The target is the transcription regulator PadR N-terminal domain-containing protein from Mycoplasmatota.

Target sequence: MNDNKNVIFGDTLRGYTEKIILSILSNEDLYGYKINKIIETRTNHSLIFNEATLYTTFQRLEKFGYITSYWVKNDNLPKKKYYAITKEGVSFLANCKFEWKRTKELIDLFL

Starting nanobody, numbered sequentially rather than by an antibody scheme: QVQLVESGGGLVQPGRSLRLSCAASGYGVEYFTKAWYRQAPGKQRELVASISYAGSTKYADSVKGRFTISRDNGKNTVYLQMNSLKPEDTAVYYCNVGPQSYWGQGTQVTVSS

Predicted starting complex, target first:
Amino acid sequence: MNDNKNVIFGDTLRGYTEKIILSILSNEDLYGYKINKIIETRTNHSLIFNEATLYTTFQRLEKFGYITSYWVKNDNLPKKKYYAITKEGVSFLANCKFEWKRTKELIDLFL
Amino acid sequence: QVQLVESGGGLVQPGRSLRLSCAASGYGVEYFTKAWYRQAPGKQRELVASISYAGSTKYADSVKGRFTISRDNGKNTVYLQMNSLKPEDTAVYYCNVGPQSYWGQGTQVTVSS
Repeated sequence: MNDNKNVIFGDTLRGYTEKIILSILSNEDLYGYKINKIIETRTNHSLIFNEATLYTTFQRLEKFGYITSYWVKNDNLPKKKYYAITKEGVSFLANCKFEWKRTKELIDLFL
Repeated sequence: QVQLVESGGGLVQPGRSLRLSCAASGYGVEYFTKAWYRQAPGKQRELVASISYAGSTKYADSVKGRFTISRDNGKNTVYLQMNSLKPEDTAVYYCNVGPQSYWGQGTQVTVSS
């Protein structure tokens, strides 16, 4: 049981959820539960998204063409919907990384 | 409907090289993560290498530095360059598109004197 004391709910990071998901998907195709587990693990349980927030974000990213999805069939398990980053998503993520670097540089002048 | 055709397997001497190819066809497969798995007799199928659409790669520890996964520009073809082959690399090699979703028929690689 690791450190619920410092949990940051995803709503606090409004505007960054898309960027985080795209970054994860740039490394491999994943389904929603696994994406959430990666976020939780990589942040040492400091960042937890509720399912509704993630689902809404996947829908928005797919609508904009930044990700696409496909179903994975398993004989003994329910189908899982996997997401893959697209060419447009890679381009958008690259811009997001640039904007983040610049934002951090500006904020660091004061903090 | 995803179709996968592997090629490039064969019998080679230790220390030699082989290049495996997998041509994939189907709607949307351009973006799916592509991988090579292998299965030696009596062993479980194991990941050898994978590559995402964005170009991010992963390798099994046993092949790092010897094998290279790559893909053609925007094409549905994935490659595995296998250098410095060892008898332990003997296995059926399978192309995989979309994690655990679509599998090829496999191509045999045998490394033996």

All structures and all shifts in binding described here were computed, not measured.

## Variant 1: Ser101Asn

Ser101Asn put an amide in place of a hydroxyl in the binder's CDR3. The starting design had no reliable pose on the target, so the serine had no assignable partners. The change made for a worse predicted binder. The pose remained uncertain, and the starting design stayed the incumbent.

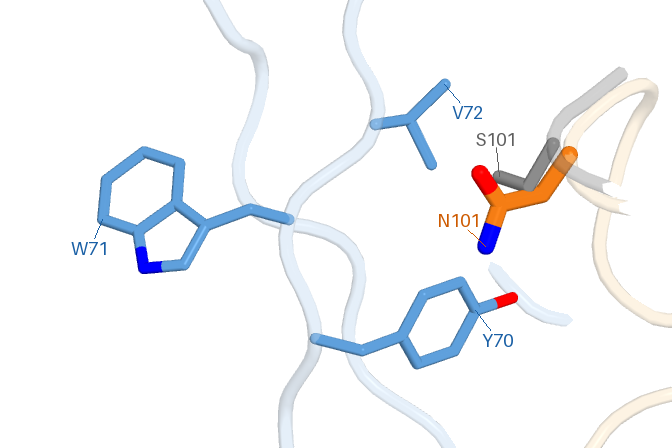
Ser101Asn near target Tyr70, Trp71 and Val72, with the old side chain gray, the new one orange and target residues blue. Each close-up shows one of several predicted models, with close polar atoms joined by dashes; only those that persist from model to model count as bonds in the text.

## Variant 2: Tyr31Trp

Tyr31Trp enlarged an aromatic side chain in CDR1 whose contacts were undefined. For this variant, the interface was predicted to bind worse. The indole offered more surface and lacked the phenolic hydroxyl, but without a trustworthy pose neither difference could be blamed.

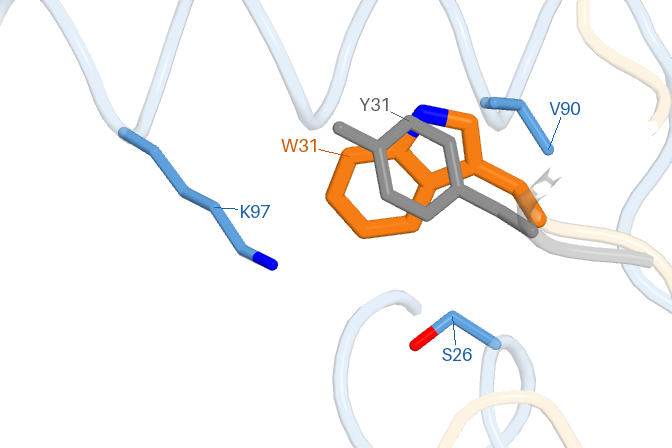
Tyr31Trp with target Ser26, Val90 and Lys97, the old binder superposed on the new pose.

## Variant 3: Pro99Arg

Pro99Arg replaced a rigid CDR3 residue, as yet without known partners, with a long, positively charged one. Grafting it onto the incumbent loosened the predicted grip. Arginine can pair with acidic groups, but no dependable contact emerged.

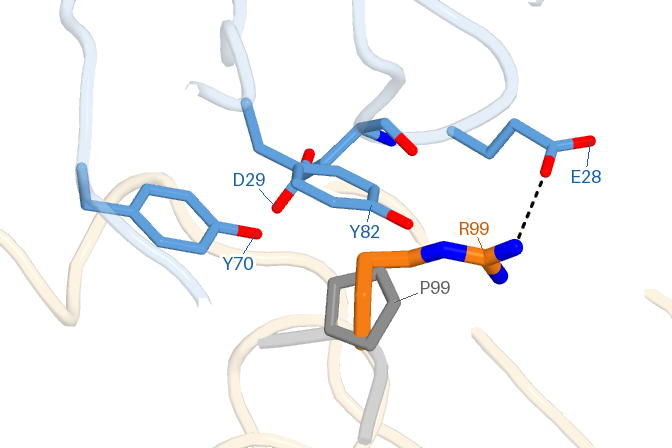
Pro99Arg beside target Glu28, Asp29, Tyr70 and Tyr82.

## Variant 4: Phe32Val

Phe32Val exchanged a ring with no established contacts for a small branched side chain. This CDR1 change weakened modelled binding. Lost hydrophobic surface may have mattered, though the docking was too uncertain to show it.

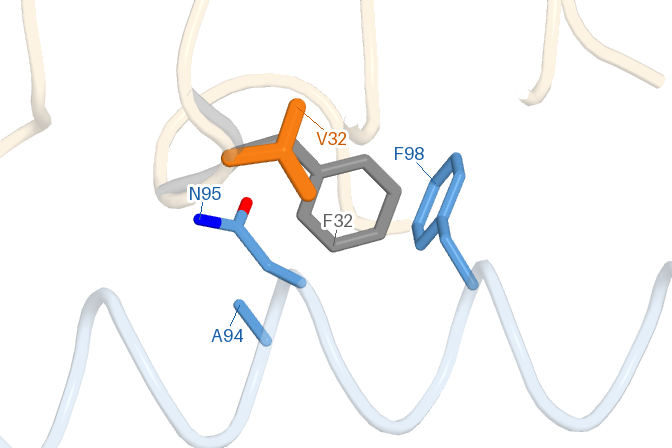
Phe32Val with target Ala94, Asn95 and Phe98, the old binder overlaid on the new pose.

## Variant 5: Lys58Ser

Lys58Ser shortened a CDR2 side chain that had no identifiable partner at this stage. What it did to predicted binding was weaken it. The variant had no settled pose either, so any role for the lost positive charge was conjecture.

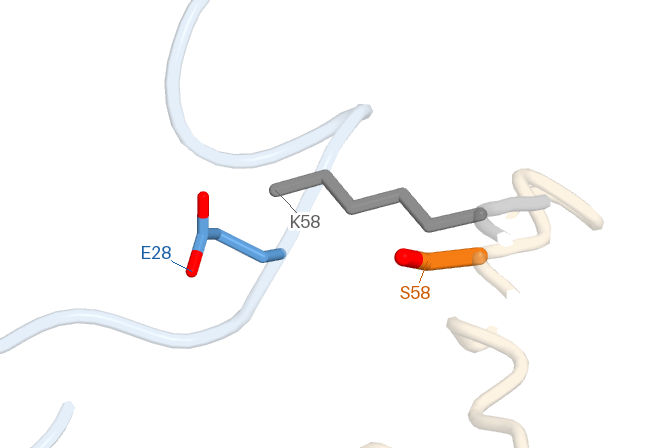
Lys58Ser near target Glu28.

## Variant 6: Ala54Phe

Ala54Phe added a ring in CDR2, where the alanine's contacts were unknown. Against the target, it made for a worse binder in the prediction. The extra hydrophobic bulk found no convincing place to rest.

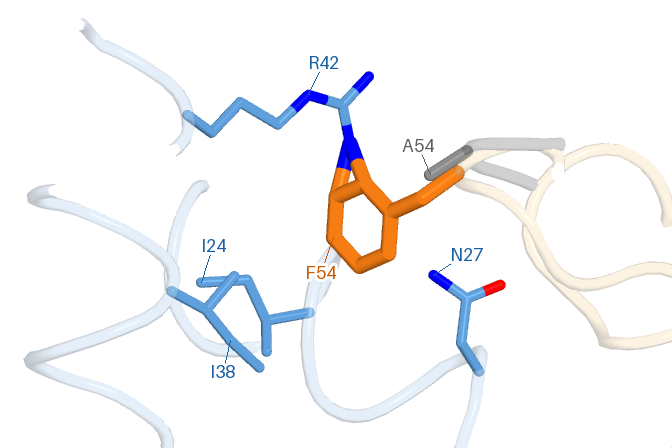
Ala54Phe with target Ile24, Asn27, Ile38 and Arg42, the old binder superposed on the new pose.

## Variant 7: Ser52Phe

Ser52Phe traded a small CDR2 hydroxyl, its partners unresolved, for a large nonpolar group. The resulting interface was expected to bind worse. Greater size or lost hydrogen bonding could have been responsible, but the pose remained too doubtful to say.

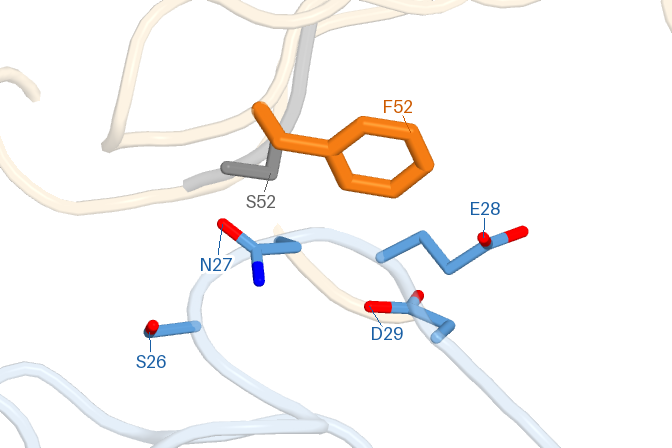
Ser52Phe beside target Ser26, Asn27, Glu28 and Asp29.

## Variant 8: Gln100Phe

Gln100Phe made a polar CDR3 position aromatic, again with no original contacts to go on. Introducing it into the incumbent loosened the computed hold on the target. No credible interface appeared to explain why.

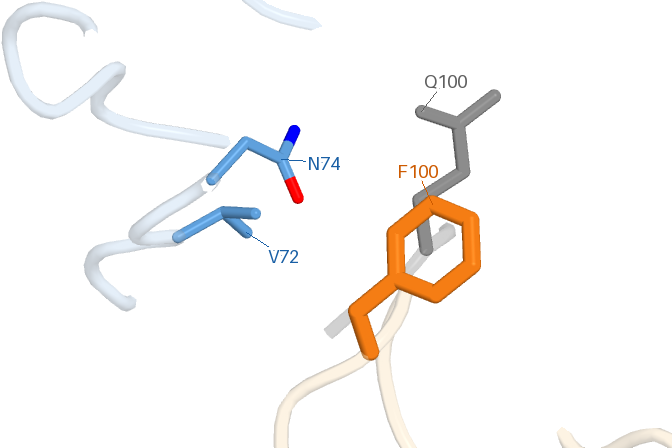
Gln100Phe near target Val72 and Asn74.

## Variant 9: Thr33Lys

Thr33Lys put a long, charged side chain in place of a threonine with no defined partner. This CDR1 substitution weakened predicted binding. The binder's placement stayed ambiguous, leaving the cause open.

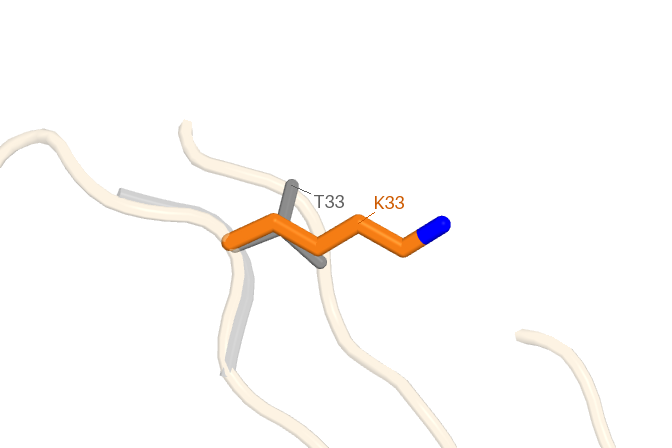
Thr33Lys with the old binder overlaid on the new pose and no target residue near enough to draw.

## Variant 10: Thr33Val

Thr33Val kept the branched shape of that same unplaced threonine but swapped its hydroxyl for a methyl. Its computed effect was to weaken binding. There was still no reliable pose, and simply making the position nonpolar had not helped.

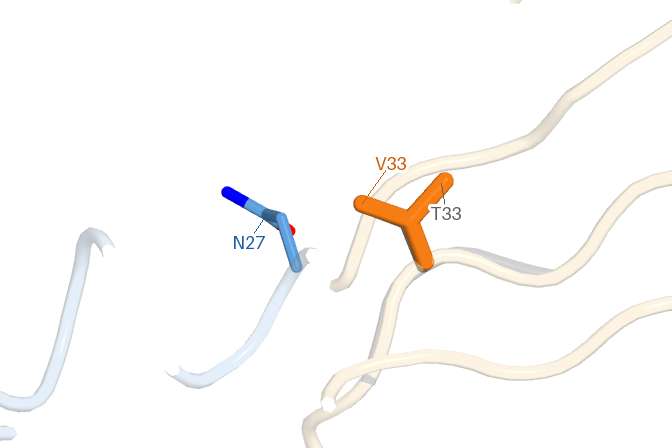
Thr33Val with target Asn27, the old binder superposed on the new pose.

## Variant 11: Ser101Ile

Ser101Ile returned to the CDR3 serine, whose contacts were still unknown, with a bulky hydrophobic replacement. It made for a worse predicted binder. Like asparagine, isoleucine was larger than serine and yielded no dependable pose, hinting at limited room.

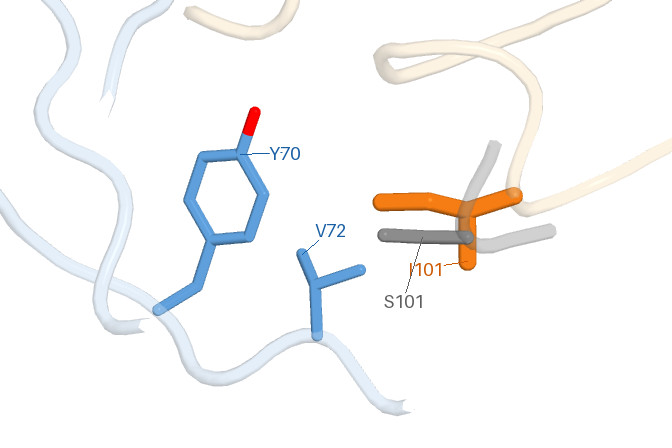
Ser101Ile beside target Tyr70 and Val72.

## Variant 12: Pro99Asp

Pro99Asp placed a negative charge in CDR3, where the proline still had no assigned contacts. This variant was modelled as binding worse. Neither charge had helped here, although the unresolved pose offered no structural reason.

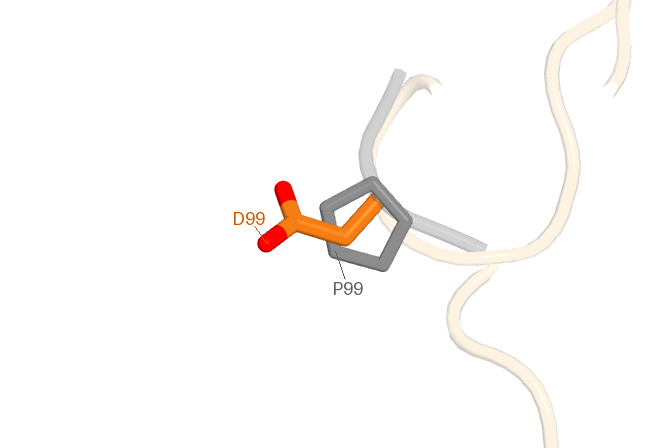
Pro99Asp with the old binder overlaid on the new pose and no target residue within drawing range.

## Variant 13: Ser101Ala

Ser101Ala removed just the hydroxyl from the CDR3 serine, which had no known partner. Grafting it onto the incumbent greatly improved the predicted grip, and this variant became the new incumbent.

The binder now had a well-defined pose, with Ala101 resting against target Tyr70. A methyl can lie against an aromatic ring without stripping water from a polar group. Given the results with asparagine and isoleucine, the site probably favored something both small and nonpolar, though this modest contact may not explain the whole gain.

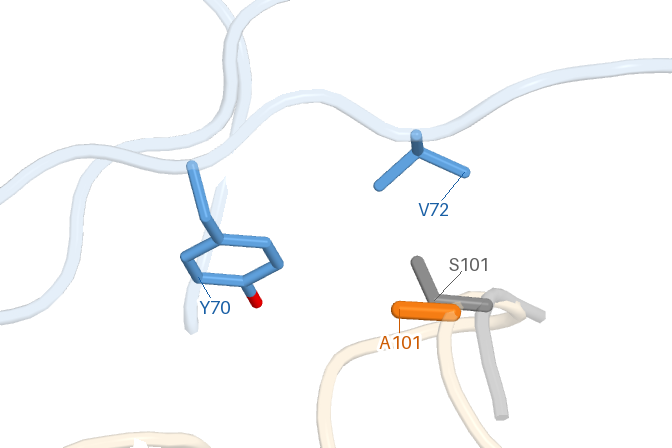
Ser101Ala next to target Tyr70 and Val72.

## Variant 14: Ser52Glu

Ser52Glu lengthened and charged a serine that, in the incumbent, hydrogen-bonded to the backbone of target Ser26 and lay against Asn27. This CDR2 change sharply weakened predicted binding, and the pose became unreliable.

Serine can donate a hydrogen bond at close range, which a carboxylate cannot, and nearby target Glu28 may have repelled the charge. Phenylalanine had also fared worse, consistent with a need for a small polar side chain.

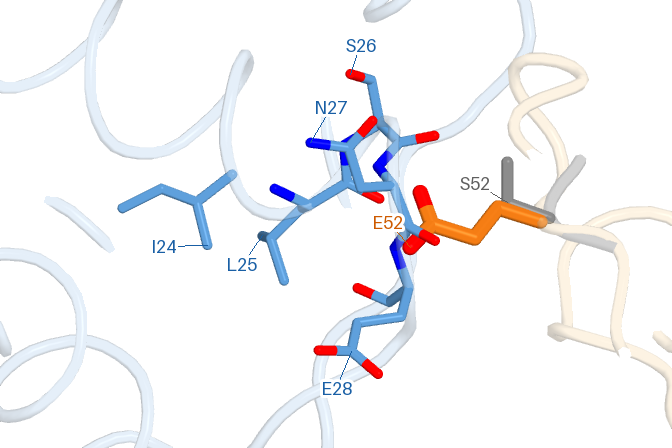
Ser52Glu superposed on the earlier design's pose, with target residues Ile24 through Glu28.

## Variant 15: Pro99Val

Pro99Val altered the CDR3 proline, which now packed against target Asp29, Tyr70 and Tyr82. What it did to modelled binding was strengthen it, and the change was carried forward alongside Ser101Ala.

Val99 kept the packing on Asp29 and Tyr82, while its backbone made a hydrogen bond to Tyr70. Replacing proline frees a backbone NH and relaxes the chain, which may have allowed that bond. Arginine and aspartate would have done the same, so valine's compact, nonpolar side chain probably mattered too, though those two were tested without Ala101.

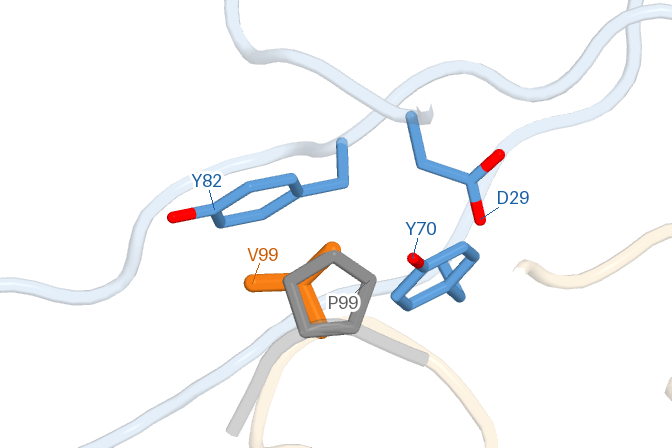
Pro99Val among target Asp29, Tyr70 and Tyr82.

## Variant 16: Tyr53Asp

Tyr53Asp substituted a short acid for a CDR2 ring that lay against target Thr86, Lys87 and Val90. It made for a far worse predicted binder, with no trustworthy pose. The ring had probably covered the nonpolar parts of those side chains, and any attraction between aspartate and Lys87 apparently could not compensate.

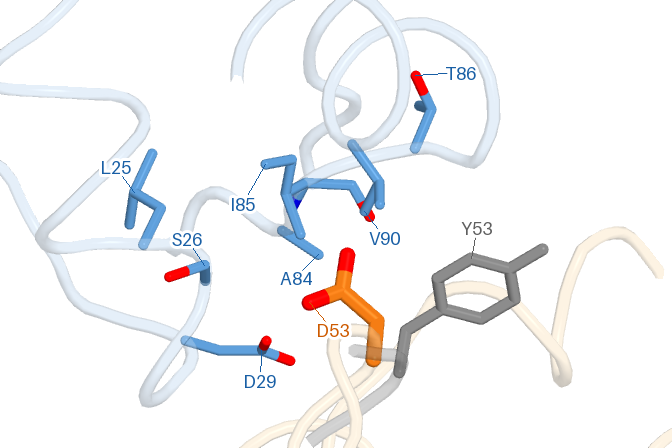
Tyr53Asp overlaid on the earlier design's pose, with target residues including Ser26, Thr86 and Val90.

## Variant 17: Thr33Ala

Thr33Ala trimmed a CDR1 residue that packed against target Asp29. The threonine's side chain hydrogen-bonded to both the backbone and side chain of Asp29, and its own backbone bonded to that residue too. For this variant, the interface was predicted to bind better, and it became the incumbent.

Ala33 retained the packing and the hydrogen bond from its own backbone, but lost those of the hydroxyl. The contacts alone did not explain the gain. A smaller side chain may have seated more easily, which would fit the poorer showing of lysine and valine in the starting design.

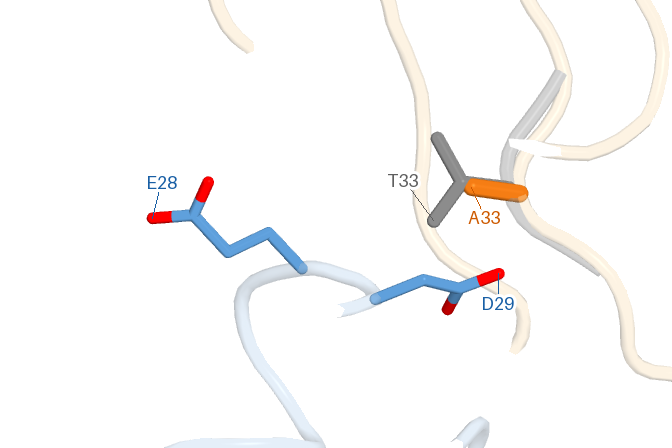
Thr33Ala beside target Glu28 and Asp29.

## Variant 18: Gly98Thr

Gly98Thr added a branched side chain to a CDR3 glycine that only grazed target Tyr70. Placing it in the incumbent severely loosened the predicted grip, and the pose was no longer credible. Threonine may have crowded the interface, or the loop may have needed backbone angles that only glycine adopts easily.

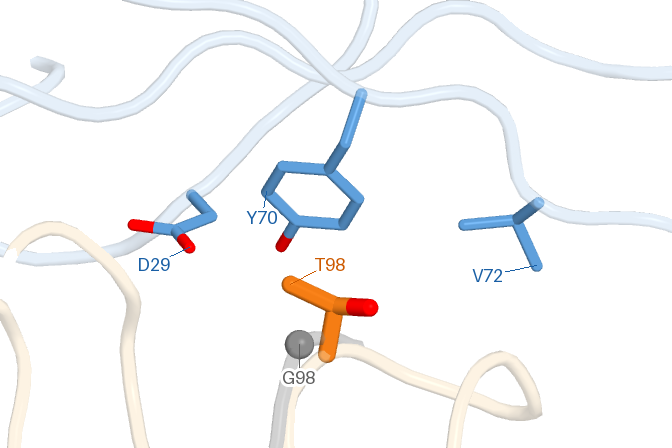
Gly98Thr superposed on the earlier design's pose, with target Asp29, Tyr70 and Val72.

## Variant 19: Tyr31Phe

Tyr31Phe took the hydroxyl off a CDR1 ring that packed against target Thr68, Thr86 and Lys87. This change greatly weakened computed binding and left no dependable pose. No hydrogen bond had been assigned to that hydroxyl, so the contacts did not account for so large a loss. With tryptophan also worse, tyrosine's shape and polar tip may have suited these polar neighbors particularly well.

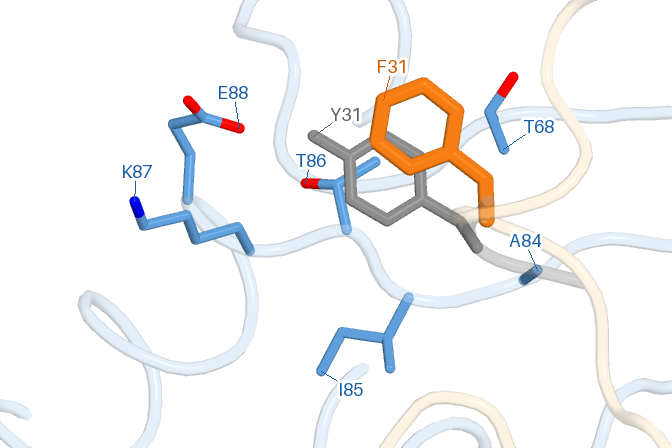
Tyr31Phe overlaid on the earlier design's pose, with target residues including Thr68, Thr86 and Lys87.

## The final design and the target's preferences

The best design combined Thr33Ala + Pro99Val + Ser101Ala. It was predicted to bind far better than the start, with a confidently modelled interface.

Final sequence: QVQLVESGGGLVQPGRSLRLSCAASGYGVEYFAKAWYRQAPGKQRELVASISYAGSTKYADSVKGRFTISRDNGKNTVYLQMNSLKPEDTAVYYCNVGVQAYWGQGTQVTVSS

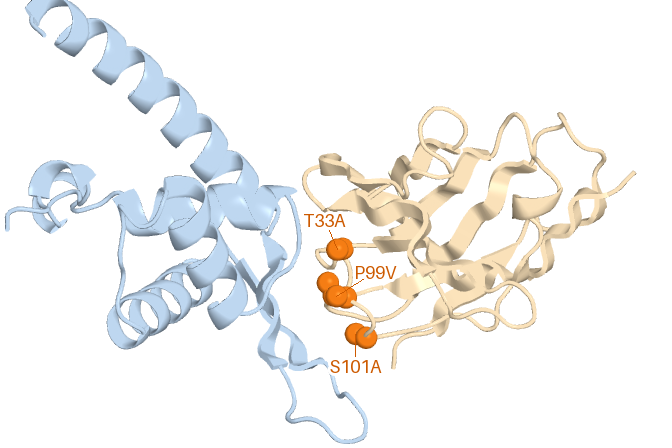
The final complex, with the target pale blue, the binder pale orange and side chains that differ from the start as orange spheres.

Around target Tyr70, Tyr82 and Asp29, the predictions favored compact, nonpolar binder residues: alanine at 101, valine at 99 and alanine at 33, the last two also hydrogen-bonding through their backbones. Binder Phe32 packed on Tyr70 as well, and Gly98 was best left without a side chain. On the patch formed by target Thr68, Thr86, Lys87 and Val90, they favored keeping binder Tyr31 and Tyr53.

Along target residues 26 to 28, the model favored a small hydroxyl at binder position 52, bonded to the Ser26 backbone. Binder Ala54 rested on Ser26, Ser56 hydrogen-bonded to Asn27, and Lys58 formed a salt bridge with Glu28, although Ser56 was never varied.

The predictions argued against added bulk at binder positions 33, 52, 54, 98 and 101, acids at 52 and 53, either charge at 99, and loss of the Tyr31 hydroxyl, the Phe32 ring or the Lys58 charge. The warnings drawn from variants of the starting design were the least certain, because neither it nor they had a reliable pose.